# Mutations at the interface of a minibinder with RadC

The starting design, a 67-residue minibinder, was modelled against the DNA repair protein RadC from Eubacteriales, possibly a single domain of it. All structures and effects described here were computed, and none was measured.

Target sequence: MSKQEEVIQLMKNPVPKKRVGIIKTQIIKEGSLLYEVRRFKTPGEAAGLVKGLFEYADREMMVVVSLDAKNTPLAVEIVSVGTVNSCLVQIREIFKHAILDNAVNIICFHNHPSGIPEPSQEDLDVTKRLEEAGRLLGIGLLDHIILGEDGQYVSLQEEKRIKNGYIDLQMKEDFQL

Starting design: PRPFSPIPGASRDENAARFGRWARRVIRAARRELSPELADEVIEALLEYAEHRGYERVAEAIRRVLQ

Predicted structure:
């Protein structure tokens, strides 16, 4: 019996039952950001795009910028908003969104509410997992940027924790032109 | 490897078939090369995409892979 036929039977024979929600996942545009660069060549340019989203954040937040082949932003997505004590980030949520908008690369950002952008071991582990998943999906992790207070950040690409990077894209473009 | 992109103007069935073949390759590689937990996260992302696009037969096949 299909799910649709089961629902029809329940409507014919109503009994008191617990409520379950019927849900549908969809993309909703929450707003837009203006930016000046045509494509991102440095971590500072990438951080500049999203810094305003973190300005009043009082808890850990993960933001993903999806990029096309030219490193032009396709979308800025807030993937998770945690409590003061944690930010739960699932790798599938990051790539689900990037696949949906046909990204070629992503940049991930999160903040440390402490204001100190030094990466934790968990941040390094997440970064490695993002790299591995991205390689198979064809959606490269260009950088993972940890935001602190007063415009401070740590770029894990600059820390040589990520194999791909802004430099590789510049050389790749030169070959294609 | 290249990300999946539907062909504009192609039918839903054609794009579903193309996605299914691409997804099968990704699933095999994920099971071979990633930890079981990370492979499942990749496969779940593929399932969400298929559900979003209405590729119902492909979504059903992917659900069985996760079981």
């Amino acid at each position: 019996m299909s799910k649709q036929e089961e629902v029809i039977q329940l409507m014919k024979n109503p009994v008191p039952k617990k409520r379950v929600g019927i849900i549908k996942t969809q993309i909703i545009k929450e707003g837009s950001l203006l930016y000046e660069v045509r494509r991102f060549k440095t971590p500072g340019e990438a951080a500049g795009l999203v810094k305003g989203l973190f300005e009043y954040a009082d808890r850990e937040m993960m933001v993903v910028v999806s990029l096309d082949a030219k490193n032009t932003p396709l979308a800025v997505e807030i993937v998770s908003v945690g409590t003061v004590n944690s930010c739960l980030v699932q790798i599938r949520e990051i790539f689900k969104h990037a696949i949906l908008d046909n990204a070629v690369n992503i940049i991930c950002f999160h903040n440390h509410p402490s204001g100190i952008p030094e990466p934790s071991q968990e941040d390094l582990d997440v970064t490695k997992r993002l790299e591995e998943a991205g390689r198979l999906l064809g959606i490269g992790l260009l950088d993972h940027i940890i935001l602190g207070e007063d415009g401070q950040y740590v770029s894990l690409q600059e820390e040589k924790r990520i194999k791909n990077g802004y430099i590789d894209l510049q050389m790749k473009e030169d070959f294609q032109l | 490897p290249r990300p999946f992109s539907p062909i504009p103007g192609a039918s839903r069935d054609e794009n579903a078939a193309r996605f299914g073949r691409w997804a099968r390759r990704v699933i095999r590689a994920a099971r071979r090369e990633l930890s079981p937990e990370l492979a499942d996260e990749v496969i779940e992302a593929l399932l969400e995409y298929a559900e979003h696009r209405g590729y119902e037969r492909v979504a059903e096949a992917i659900r069985r892979v996760l079981q």

The binder's second helix lay across two helical stretches of the target, reaching Ile91, Arg92, Lys96, Ile99 and Leu100 in one and Arg129, Ala133 and Leu137 in the other. Its first helix met target Arg135, Leu136 and Leu137. Each round mutated the parent sequence, the best design up to that point.

## Round 1: Glu48Asp/Arg53Met

In the binder's second helix, Glu48 rested against target Lys96, while Arg53 grazed Leu100 and Asn102. Together the mutations were predicted to strengthen binding, and both were kept. Asp48 formed a salt bridge with Arg92, and Met53 only brushed Leu100. Either the new ion pair or the removal of a positive charge near a basic surface may have helped.

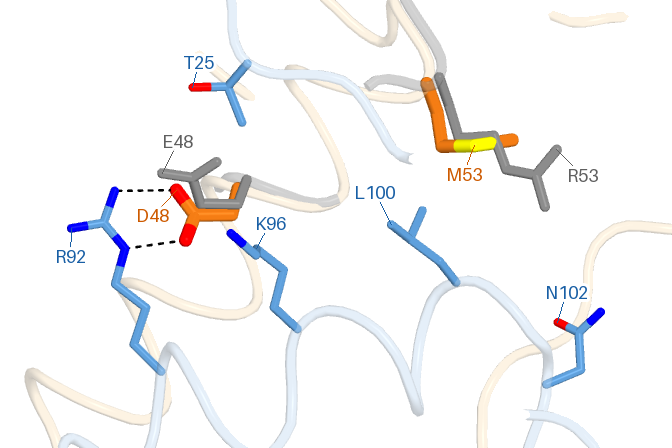
Glu48Asp/Arg53Met near target Arg92, Lys96, Leu100 and Asn102, with old side chains gray, new ones orange and target residues blue. Each close-up shows one of several predicted models, with close polar atoms joined by dashes; the description keeps to bonds found in a majority of the models.

## Round 2: Asp48Asn

Asparagine replaced binder Asp48, the new partner of target Arg92. The change was predicted to be tolerated but no better, so aspartate stayed. Asn48 lay against Lys96 without a salt bridge, and binder Glu41 gained contact with Arg92. A charge at position 48 therefore seemed dispensable.

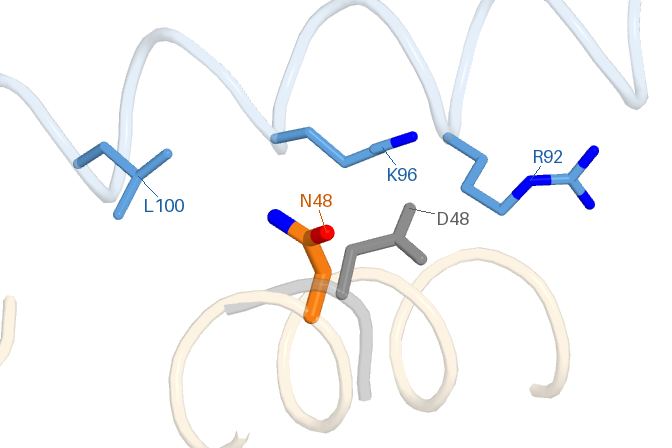
Asp48Asn beside target Arg92 and Lys96.

## Round 3: Glu41Gln

Binder Glu41, in the second helix, packed against target Ile91, hydrogen-bonded to its backbone and paired with Arg129. The glutamine variant was more likely to bind, by the model, and became the parent sequence. Gln41 contacted Leu88 and Ile91 and hydrogen-bonded to the backbones of Leu88 and Arg92, while binder Glu37 took over the Arg129 salt bridge. A neutral amide, able both to donate and to accept hydrogen bonds, probably suited these partly nonpolar surroundings better.

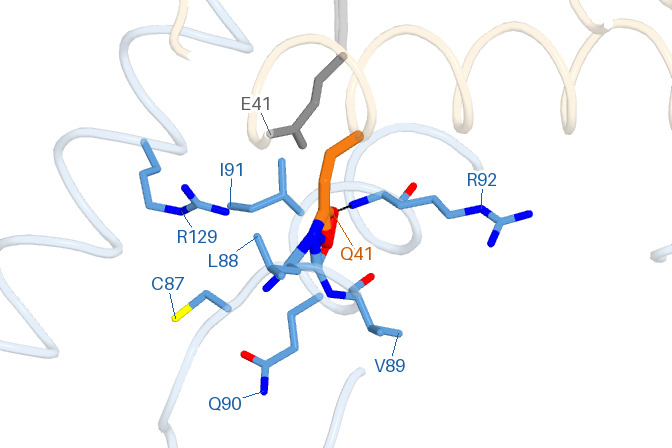
Glu41Gln among target Leu88, Ile91, Arg92 and Arg129.

## Round 4: Glu37Asp/Val42Ala

Two residues of the binder's second helix were shortened: Glu37, which touched target Leu88 and paired with Arg129, and Val42, which sat against Ala133 and Leu137. The pair was predicted to be severely damaging and was discarded. No reliable binding arrangement emerged. Alanine may have left a hydrophobic gap, or aspartate may have fallen short of its partners.

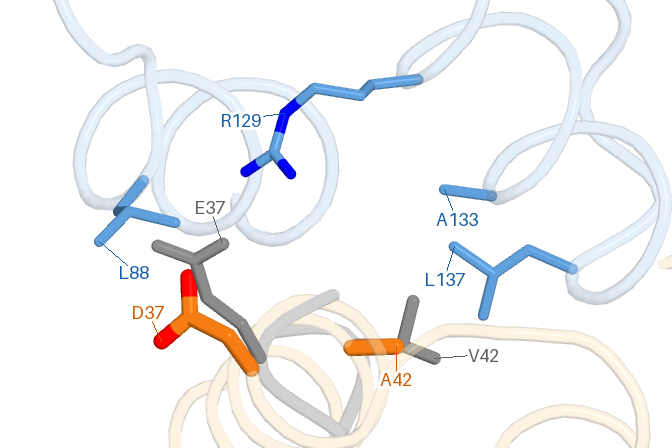
Glu37Asp/Val42Ala, laid onto the parent's pose, with target Leu88, Arg129, Ala133 and Leu137.

## Round 5: Val26Met

Val26, in the binder's first helix, leaned on target Leu136. Methionine was predicted to destabilize the complex greatly, and valine remained. The model could not place the variant with confidence, perhaps because the longer side chain overfilled a tight space.

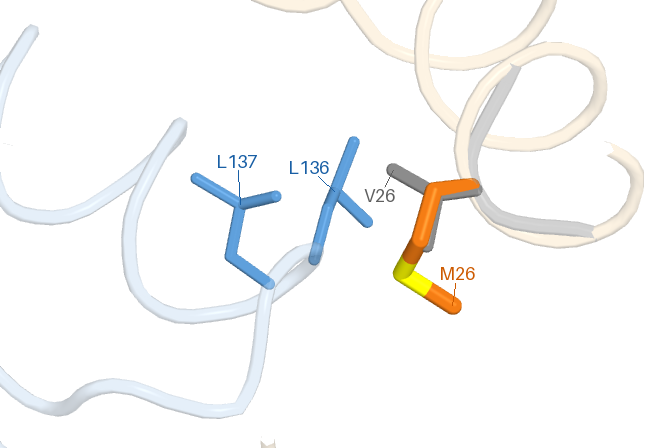
Val26Met, overlaid on the parent's pose, beside target Leu136 and Leu137.

## Round 6: Pro3Phe/Leu38Trp

Pro3, in the binder's opening loop, touched target Gly138, and Leu38, in its second helix, packed against Ile91 and Arg129. The two aromatics were predicted to weaken binding sharply and were dropped. Phe3 reached Ile99, Leu137 and Ile139 and made a backbone hydrogen bond with Gly138, while Trp38 kept leucine's partners. However, the binder shifted: its Trp22 left Leu137, Ala29 left Leu136, and Glu37 lost its salt bridge. The added bulk seemingly bought local contacts at the cost of the overall fit.

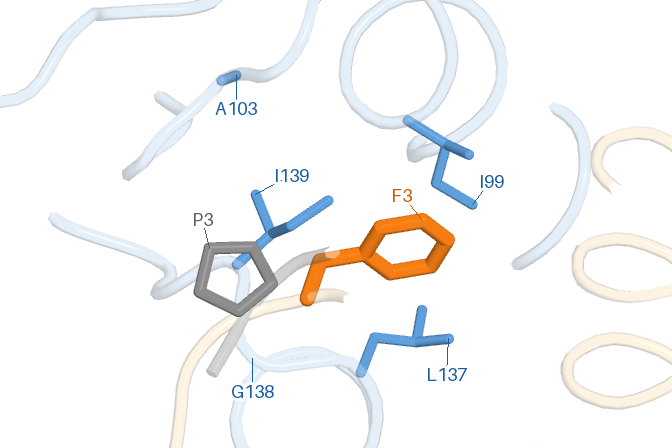
Pro3Phe with target Ile99, Leu137, Gly138 and Ile139.

## Round 7: Ala29Tyr

Ala29, in the binder's first helix, lay against target Leu136. With tyrosine there, the design was far less likely to bind, by the model, and was set aside. No dependable pose was found, suggesting that a ring could not fit where a methyl group had.

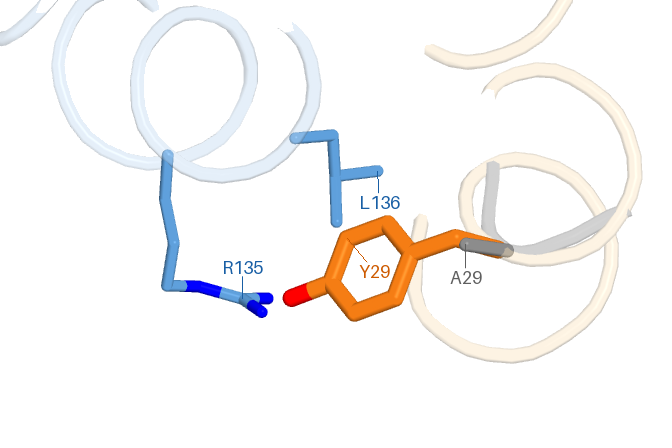
Ala29Tyr, superposed on the parent's pose, near target Arg135 and Leu136.

## Round 8: Glu37Arg/Gln41Ala

Binder Glu37 and Gln41 both touched target Leu88, the former also pairing with Arg129 and the latter meeting Ile91 and the nearby backbone. Replacing both was predicted to be highly damaging, so the parent sequence stood. Arg37 and Ala41 retained only the Leu88 contacts. Repulsion from Arg129 and the loss of glutamine's packing and hydrogen bonds were both plausible causes.

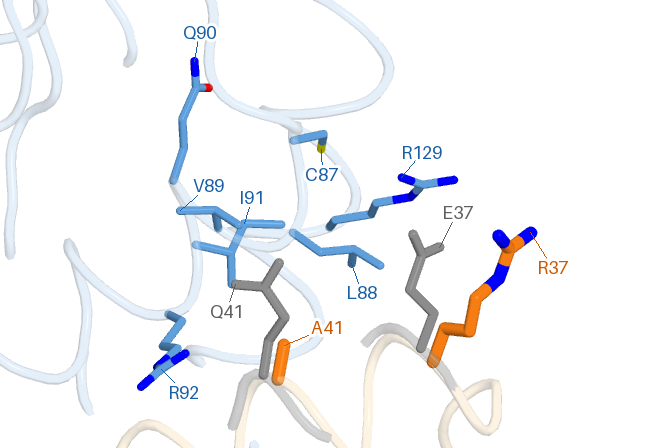
Glu37Arg/Gln41Ala near target Leu88, Ile91, Arg92 and Arg129.

## Round 9: Glu33Leu

At the end of the binder's first helix, Glu33 formed a salt bridge with target Arg135. Leucine was predicted to weaken binding drastically and was not retained. The variant lacked a convincing pose. Since leucine cannot pair with arginine, the salt bridge may have anchored this edge of the interface.

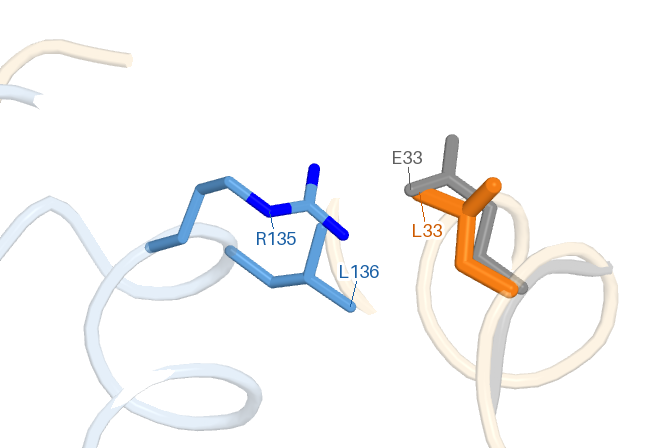
Glu33Leu, placed on the parent's pose, with target Arg135 and Leu136.

## Round 10: Leu46Phe

Leu46, in the binder's second helix, made only glancing contact with target Ile99 and Leu137. Phenylalanine was predicted to destabilize the complex severely, and leucine stayed. No trustworthy arrangement resulted. Such slight contacts hardly explain this, although the ring may have disturbed the binder's own packing.

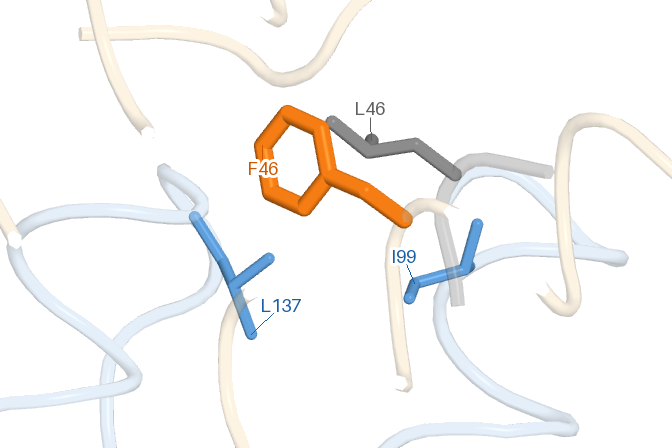
Leu46Phe near target Ile99 and Leu137.

## Round 11: Glu44Asp

Glu44, also in the binder's second helix, rested on target Arg92. Aspartate made the design less likely to bind, by the model, and was rejected. Asp44 still touched Arg92, so the contacts offered no clear explanation. Its smaller surface or poorer helix-forming tendency may have mattered.

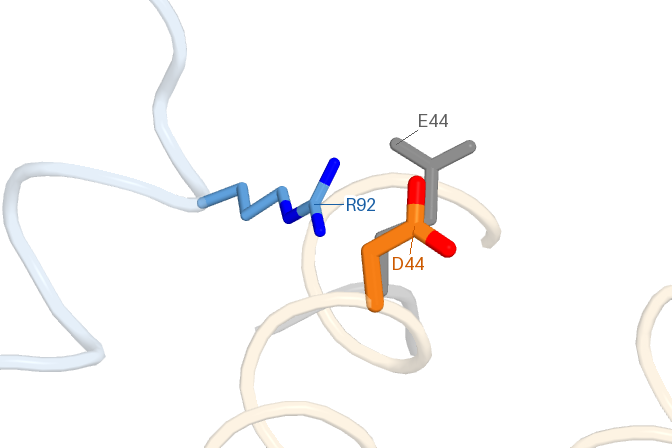
Glu44Asp beside target Arg92.

## Round 12: Val26Ile/Leu66Ser

Binder Val26 packed against target Leu136, whereas Leu66, in the third helix, had no lasting target contact. This combination was predicted to be very damaging and was abandoned. Ile26 only skimmed Leu136 and Leu137, Ser66 stayed clear of the target, and binder Glu37 lost its salt bridge. Position 26 may again have been crowded, but serine could also have loosened the binder's fold.

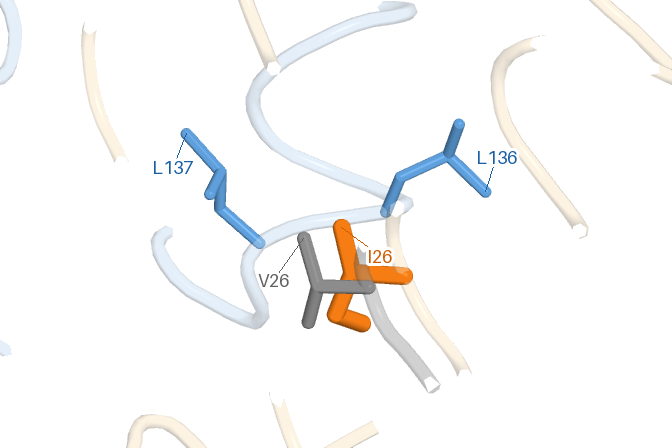
Val26Ile with target Leu136 and Leu137.

## Round 13: Leu38Glu/Arg63Phe

Binder Leu38 sat against target Ile91 and Arg129, while Arg63, in the third helix, made no consistent contact. A large weakening of binding was predicted, leaving the parent sequence unchanged. The model settled on no credible pose. Burying a carboxylate beside Ile91 would probably be costly, although Phe63 could have contributed.

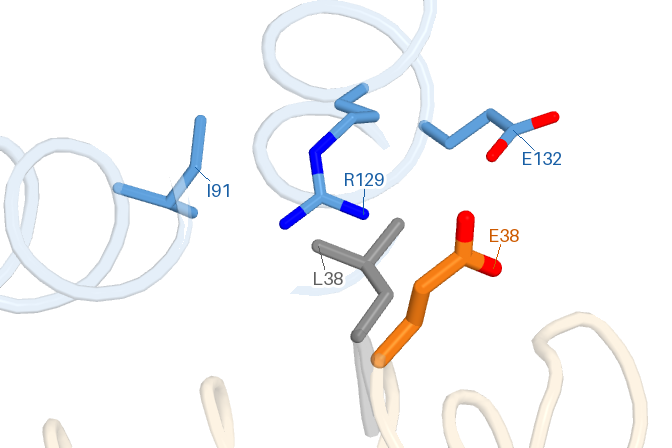
Leu38Glu, overlaid on the parent's pose, among target Ile91, Arg129 and Glu132.

## Round 14: Leu38Phe/Glu44Gln

Phenylalanine replaced binder Leu38, against target Ile91 and Arg129, and glutamine replaced Glu44, against Arg92. The variant was much less likely to bind, by the model, and was not carried forward. Its placement was uncertain. As with tryptophan, a ring may have been too bulky at position 38, though leucine was never mutated alone.

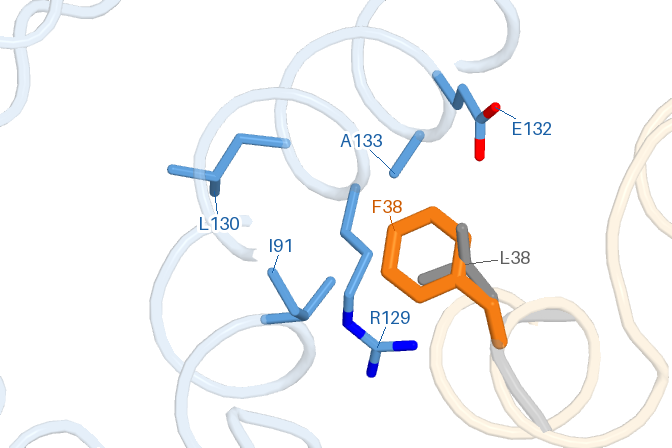
Leu38Phe, laid onto the parent's pose, near target Ile91, Arg129, Glu132 and Ala133.

## Round 15: Arg2Glu/Glu44Tyr

Arg2, in the binder's opening loop, brushed target Leu137 and Gly138, and Glu44 rested on Arg92. The pair was predicted to be advantageous and was adopted. Both new residues kept their predecessors' partners, while binder Glu37 lost its salt bridge and Gln41 its hydrogen bond to the Arg92 backbone, so neither interaction appeared essential. Tyrosine may have offered Arg92 a broader surface, or Glu2 may have complemented this basic site better.

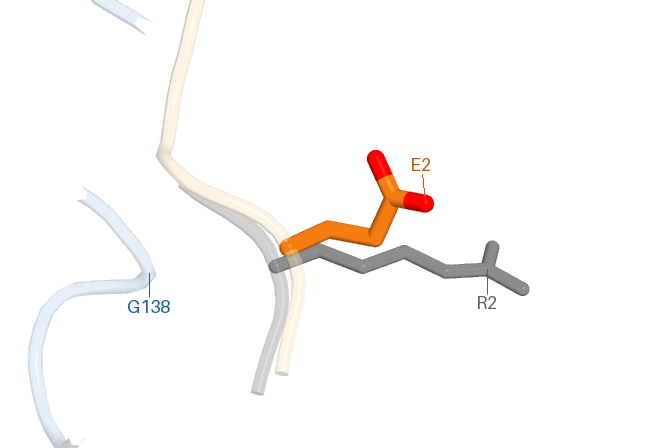
Arg2Glu near target Gly138.

## The final design

The best design carried Arg2Glu/Glu41Gln/Glu44Tyr/Glu48Asp/Arg53Met. Its interface was modelled with confidence, and it was predicted to be far more likely to bind than the starting design.

Final sequence: PEPFSPIPGASRDENAARFGRWARRVIRAARRELSPELADQVIYALLDYAEHMGYERVAEAIRRVLQ

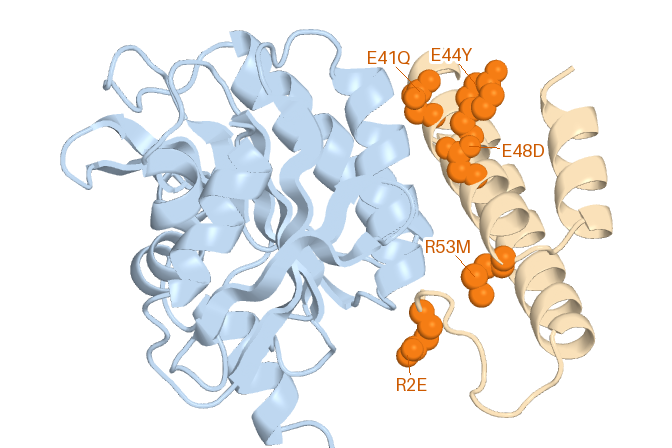
The final complex, with the target pale blue, the binder pale orange and side chains that differ from the start as orange spheres.

## What RadC wants from a binder

The predictions favor compact nonpolar side chains at the centre of the interface: binder Val26 and Ala29 against target Leu136 and Leu137, Leu38 against Ile91, and Val42 against Ala133 and Leu137. The binder's aromatic Trp22 and Tyr49, never varied, covered Leu137 and the Ile99–Leu100 patch, respectively.

Around this centre, the predictions favor glutamate at binder position 33 for target Arg135, and neutral glutamine at 41 beside Leu88 and Ile91. Aspartate and asparagine served about equally at 48. Tyr44 against Arg92, Glu2 and Met53 were favored only in combinations.

The clearest changes to avoid were larger side chains at binder positions 26, 29 and 46, leucine at 33 and aspartate at 44. Paired mutations also cautioned against rings or charge at 38, and against alanine at 41 or 42.